The target was a glutaredoxin domain-containing protein.

Target sequence: MKVEIYGKENCPHCKNAVQLCEMRGLEYYYYDVSDQETGMELITELTNRIGTRPKSVPQIFIDNQHVGGYTQFHCALDAARNM

Starting antibody Fv, numbered sequentially along each chain: VH: QVQLVQSGAEVKKPGASVKVSCKASGYTLTDDKIHWVRQAPGQGLEWMGYINPYSGKTKYNEKFRGKATMTSDTSASTAYMELSSLRSDDTAVYYCARFDFLLWALDYWGQGTTVTVSS VL: DIVMTQSPSTLSASVGDRVTITCKASQDIKNFLAWYQQKPGKAPKLLISDATSLQSGVPSRFSGSGSGTEFTLTISSLQPDDFATYFCQQLYGFPYTFGQGTKLEIK

No experiment stands behind these structures or binding outcomes; all are predictions.

The VH S55N variant was expected to bind just as the starting design did. In CDR-H2, S55 had no steady contact with the target, whereas the longer asparagine reached target E9 with a hydrogen bond. An exposed hydrogen bond often gains little over bonding to water, which may explain the tie. The starting design remained the template, the best design so far and the base for the next swap.

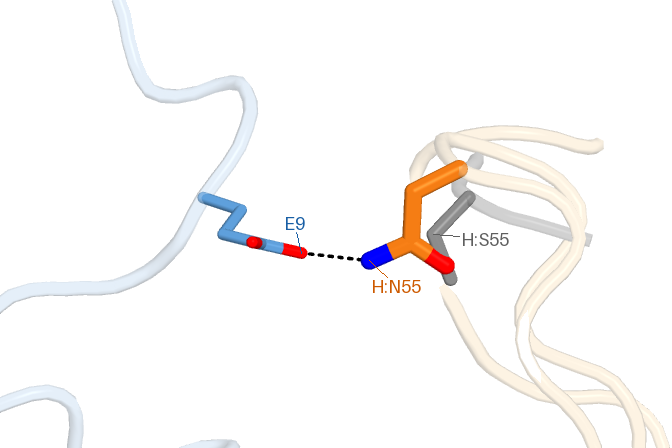
VH S55N beside target E9, with the old side chain in gray, the new one in orange and target residues in blue. Only one of the repeated predictions is pictured each time, with dashes for its possible hydrogen bonds; only those that persist from model to model count as bonds in the text.

Modeling suggested that, upon VH N52D, the binder roughly retained its affinity. This CDR-H2 swap replaced a hydrogen bond to target E9 with a negative charge close to that same glutamate. Like charges repel, so the tolerance suggested that the bond mattered little and that water screened the charges. The swap was not kept.

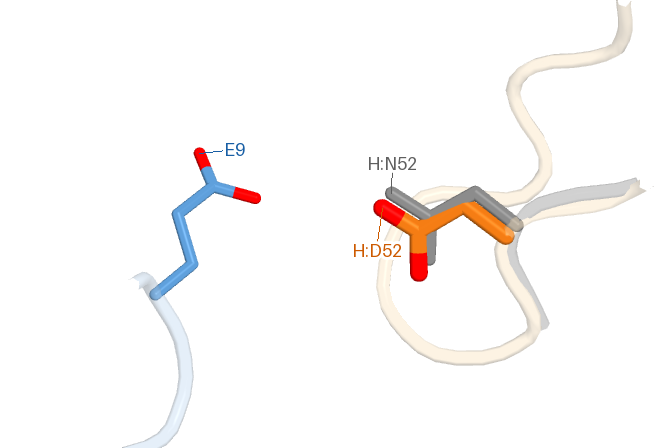
VH N52D beside target E9.

Following VL K30Y, the complex was predicted to be less stable. K30 in CDR-L1 had formed a salt bridge with target E41, while the neutral tyrosine found no lasting partner. VH L102 gained packing against target P54, and VH W104 against target Q36, but this apparently did not repay the lost charge pair. The template kept its lysine.

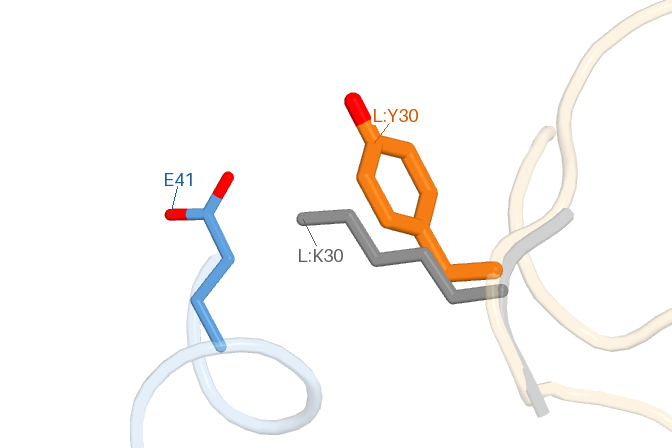
VL K30Y beside target E41.

Against the target, VH N52K + VL F32T made for a far worse predicted binder. In the template, VH N52 hydrogen-bonded to target E9 and VL F32, in CDR-L1, lay against target M40. The variant could not be placed with confidence, so its contacts were unknown. Losing an aromatic partner for methionine was a plausible cause, but neither swap was tested alone, and both were dropped.

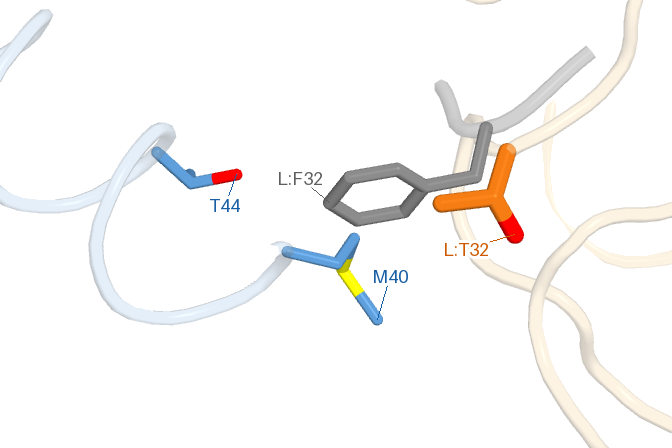
VL F32T with target M40 and T44.

The VH T30Y+H35Q variant was expected to bind about as well as the template. Within CDR-H1, position 30 traded a hydrogen bond to target N10 for packing against it, and position 35 went from grazing target Q36 to hydrogen-bonding with it. VH L102 and W104 also gained packing on target P54 and Q36, respectively. The added contacts brought no clear advantage, and the template stood.

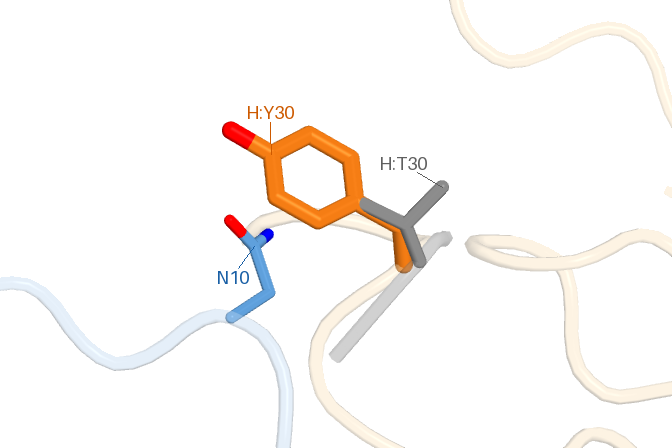
VH T30Y beside target N10.

Modeling suggested that VH Y54G cost the binder affinity. The CDR-H2 tyrosine had rested against target E9 and N10, and with glycine there was no reliable pose. Glycine removes the packing surface and loosens the backbone, either of which could have hurt. Y54 stayed.

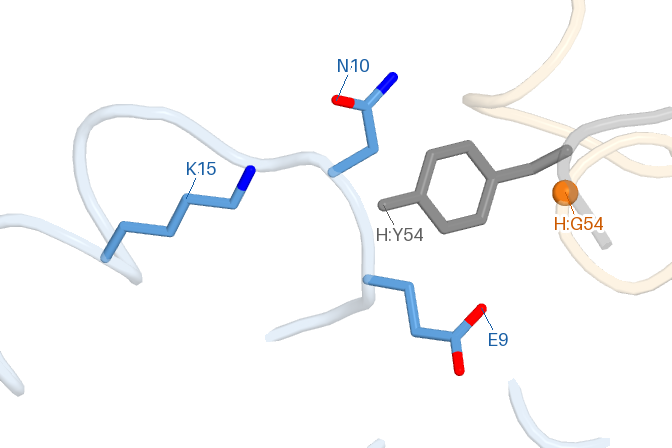
VH Y54G with target E9, N10 and K15.

Following VH F99P, the modeled complex was far less stable. F99 in CDR-H3 had packed against target Q36, and the variant's placement was uncertain. Proline lacks both the aromatic face and a backbone NH, so it may have disturbed the loop as well as the contact. It was discarded.

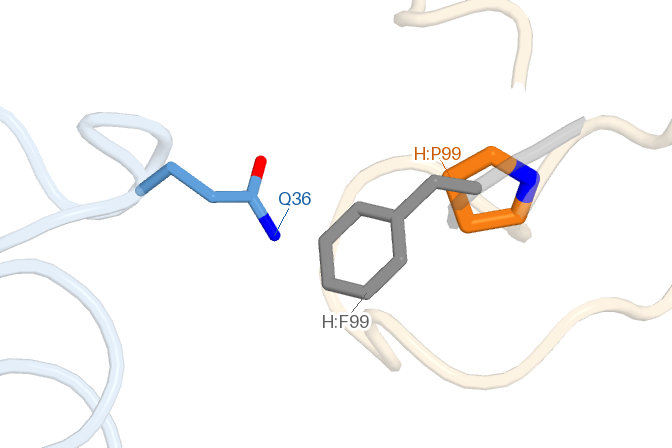
VH F99P, laid onto the template's pose, beside target Q36.

VH F99Y made for a far worse binder in the predictions. Tyrosine preserved the ring that had met target Q36 and added only a hydroxyl, yet no trustworthy pose emerged. Perhaps the site had no room or bonding partner for that group. Together with the proline result, this suggested a close fit around phenylalanine, which was retained.

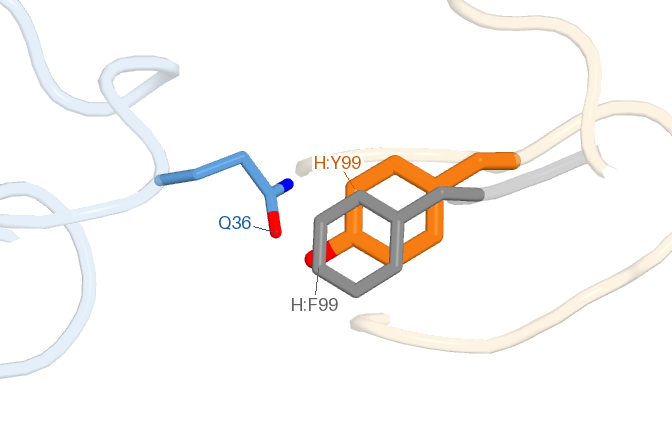
VH F99Y beside target Q36.

The VL Y92A variant was expected to bind much as the template did. Y92 in CDR-L3 had packed against target M40, which alanine only brushed. The ring seemed dispensable in this template, perhaps because VL F32 and VH W104 also covered that methionine. The template was unchanged.

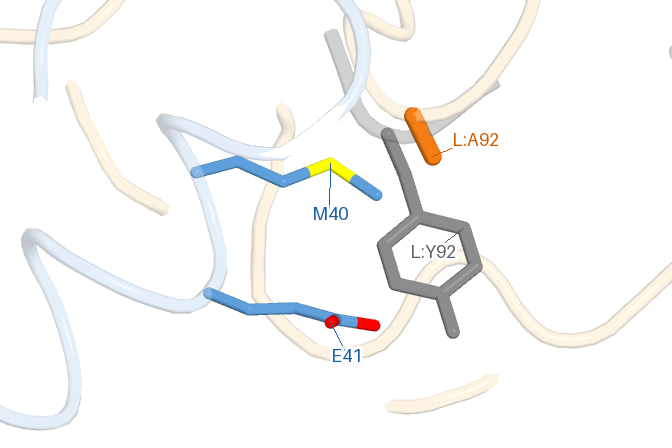
VL Y92A with target M40 and E41.

Modeling suggested that, upon VL F94N, the binder lost affinity. F94 in CDR-L3 had leaned on target Q36, whereas asparagine made no steady contact, and nearby VL Y96 lost its hydrogen bond to the same glutamine. A small polar side chain may have supported this part of the loop poorly. The swap was set aside.

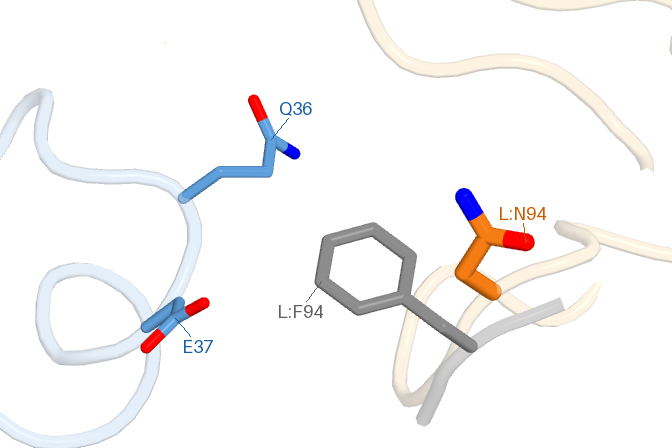
VL F94N with target Q36 and E37.

Following VH S55N + VL I29V, the complex was predicted to be more stable. VH N55 again hydrogen-bonded to target E9, and VH W104 gained packing against target Q36. VL position 29, in CDR-L1, had no steady target contact with either side chain. Since S55N alone had been neutral, the smaller valine presumably helped indirectly, by itself or together with the asparagine. This variant became the template.

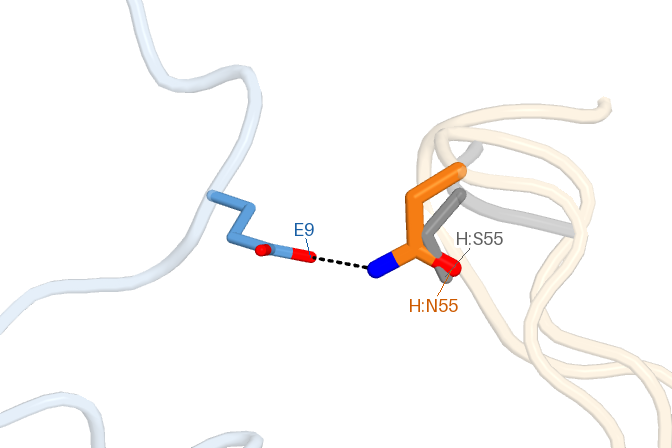
VH S55N in the paired variant, beside target E9.

Against the target, VH A105V + VL N31I made for a better predicted binder. VH position 105, in CDR-H3, had no steady target contact before or after. VL position 31, in CDR-L1, went from none to a light touch on target R53, and VL F94 gained packing on target E37. The branched, nonpolar side chains may have settled their loops, but the contacts explained little and neither swap could be credited alone. Both entered the template.

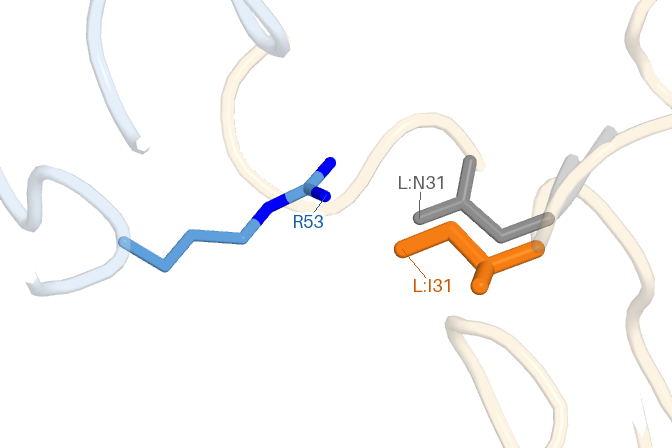
VL N31I beside target R53.

The VH K33T+N52H variant was expected to bind about as avidly as this new template. K33 in CDR-H1 had hydrogen-bonded to the backbone of target S34 and packed against target Q36. Threonine instead hydrogen-bonded to Q36, while the histidine at 52 gave up target E9 and took over the S34 backbone.

Nearby, VH D32 gained a salt bridge to target K8, and VH H35 gained a hydrogen bond and packing with target Q36. In exchange, target K8 lost its bond to the VH D31 backbone and its packing with VH F101, and VH N55 let go of target E9. The gains and losses apparently balanced, and neither swap was kept.

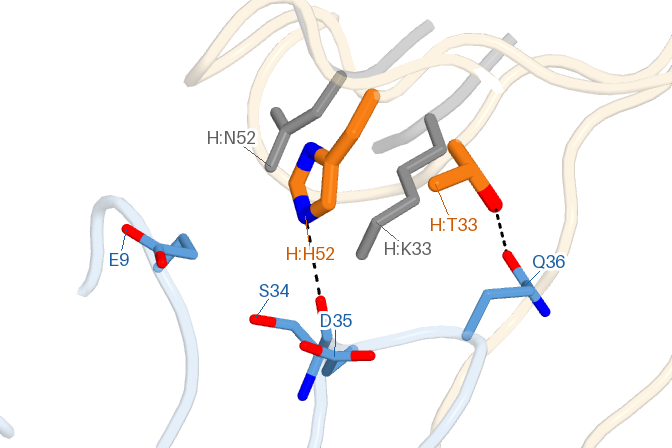
VH K33T+N52H with target E9, S34, D35 and Q36.

Modeling suggested that, upon VL F94L, the binder gained affinity. Phenylalanine had packed against target Q36 and E37, but leucine only skimmed them, and VL Y96 lost its packing on Q36. These thinner contacts did not explain the gain. Given the earlier loss with asparagine, one reading was that the position favored a nonpolar side chain but needed no ring. L94 joined the template.

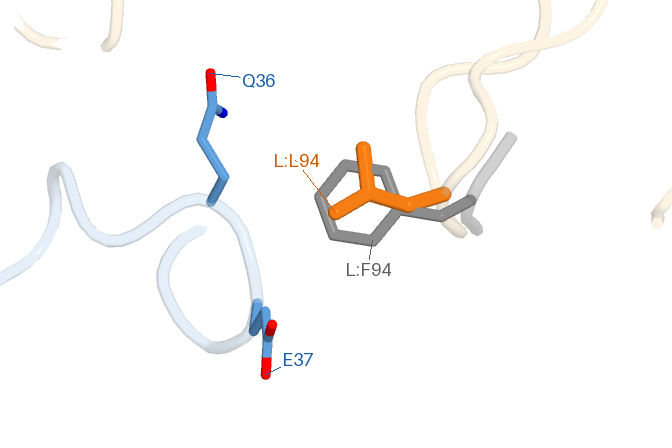
VL F94L with target Q36 and E37.

Following VL I31E+F32L, the computed complex was far less stable. In CDR-L1, glutamate lost the light contact that isoleucine had made with target R53 and formed no salt bridge in its place, despite the complementary charge. Leucine still packed against target M40, but VL Y92 lost a hydrogen bond that it made to target E41 in the template. Either the new charge or the missing ring could have been responsible, and neither swap was carried forward.

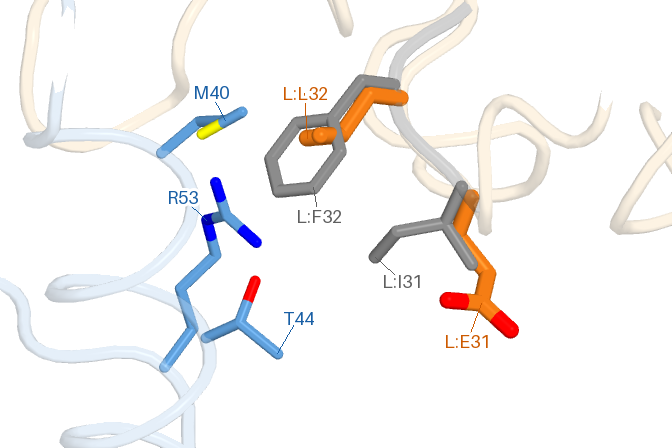
VL I31E+F32L with target M40, T44 and R53.

Against the target, VH Y54F + VL F32H made for a worse predicted binder. Both rings kept their partners, target E9 and N10 for VH position 54 and target M40 for VL position 32. However, VH K59 lost its salt bridge to target E37, VL Y92 lost its bond to target E41, and VL Y96 traded a bond to the backbone of target Q36 for packing on that residue. The more polar histidine may have suited methionine less well, though the missing tyrosine hydroxyl could also have mattered. The template stood.

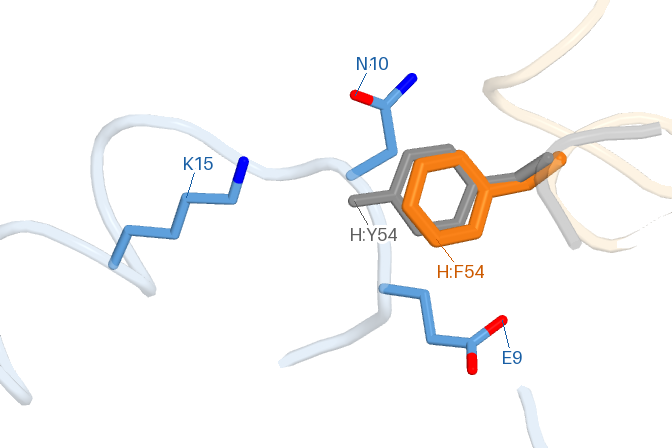
VH Y54F with target E9, N10 and K15.

The best design overall therefore carried VH S55N+A105V and VL I29V+N31I+F94L. It was predicted to bind far better than the starting design, and its interface was modeled with confidence.

Final sequence: VH: QVQLVQSGAEVKKPGASVKVSCKASGYTLTDDKIHWVRQAPGQGLEWMGYINPYNGKTKYNEKFRGKATMTSDTSASTAYMELSSLRSDDTAVYYCARFDFLLWVLDYWGQGTTVTVSS VL: DIVMTQSPSTLSASVGDRVTITCKASQDVKIFLAWYQQKPGKAPKLLISDATSLQSGVPSRFSGSGSGTEFTLTISSLQPDDFATYFCQQLYGLPYTFGQGTKLEIK

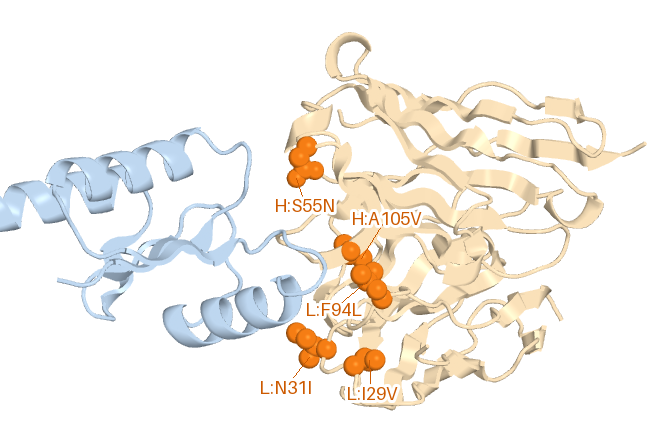
The whole final complex, with the target in pale blue, the binder in pale orange and the side chains that differ from the start as orange spheres.

Taken together, the predictions favored a binder that surrounded target Q36, with packing from VH K33, Y50, F99 and W104 and hydrogen bonds from VL Y96. Target M40 was covered by the rings of VH W104, VL F32 and VL Y92. In CDR-H3, nonpolar VH F101 lay against target K8, V33, S34 and V57, and VH L102 against target K55 and S56. Target R53 was held by the backbone of VH L102 and L103 and by acidic VL D50. Several of these positions were never swapped, so their importance rested on modeled contacts alone.

Among the tested positions, the predictions favored phenylalanine at VH 99, a ring at VH 54 against target E9 and N10, and leucine at VL 94. They also favored VH N55 paired with VL V29, and VH V105 paired with VL I31. Phenylalanine looked safest at VL 32, although every replacement there came with a second swap. VH 30, 33, 35 and 52 and VL 92 tolerated the changes tried.

The predictions argued against proline or tyrosine at VH 99, glycine at VH 54 and asparagine at VL 94. They also disfavored tyrosine in place of VL K30, even though that lysine's salt bridge was absent from the final interface. Overall, they favored keeping the aromatic core around target Q36 and M40 while making modest, mostly aliphatic swaps around it.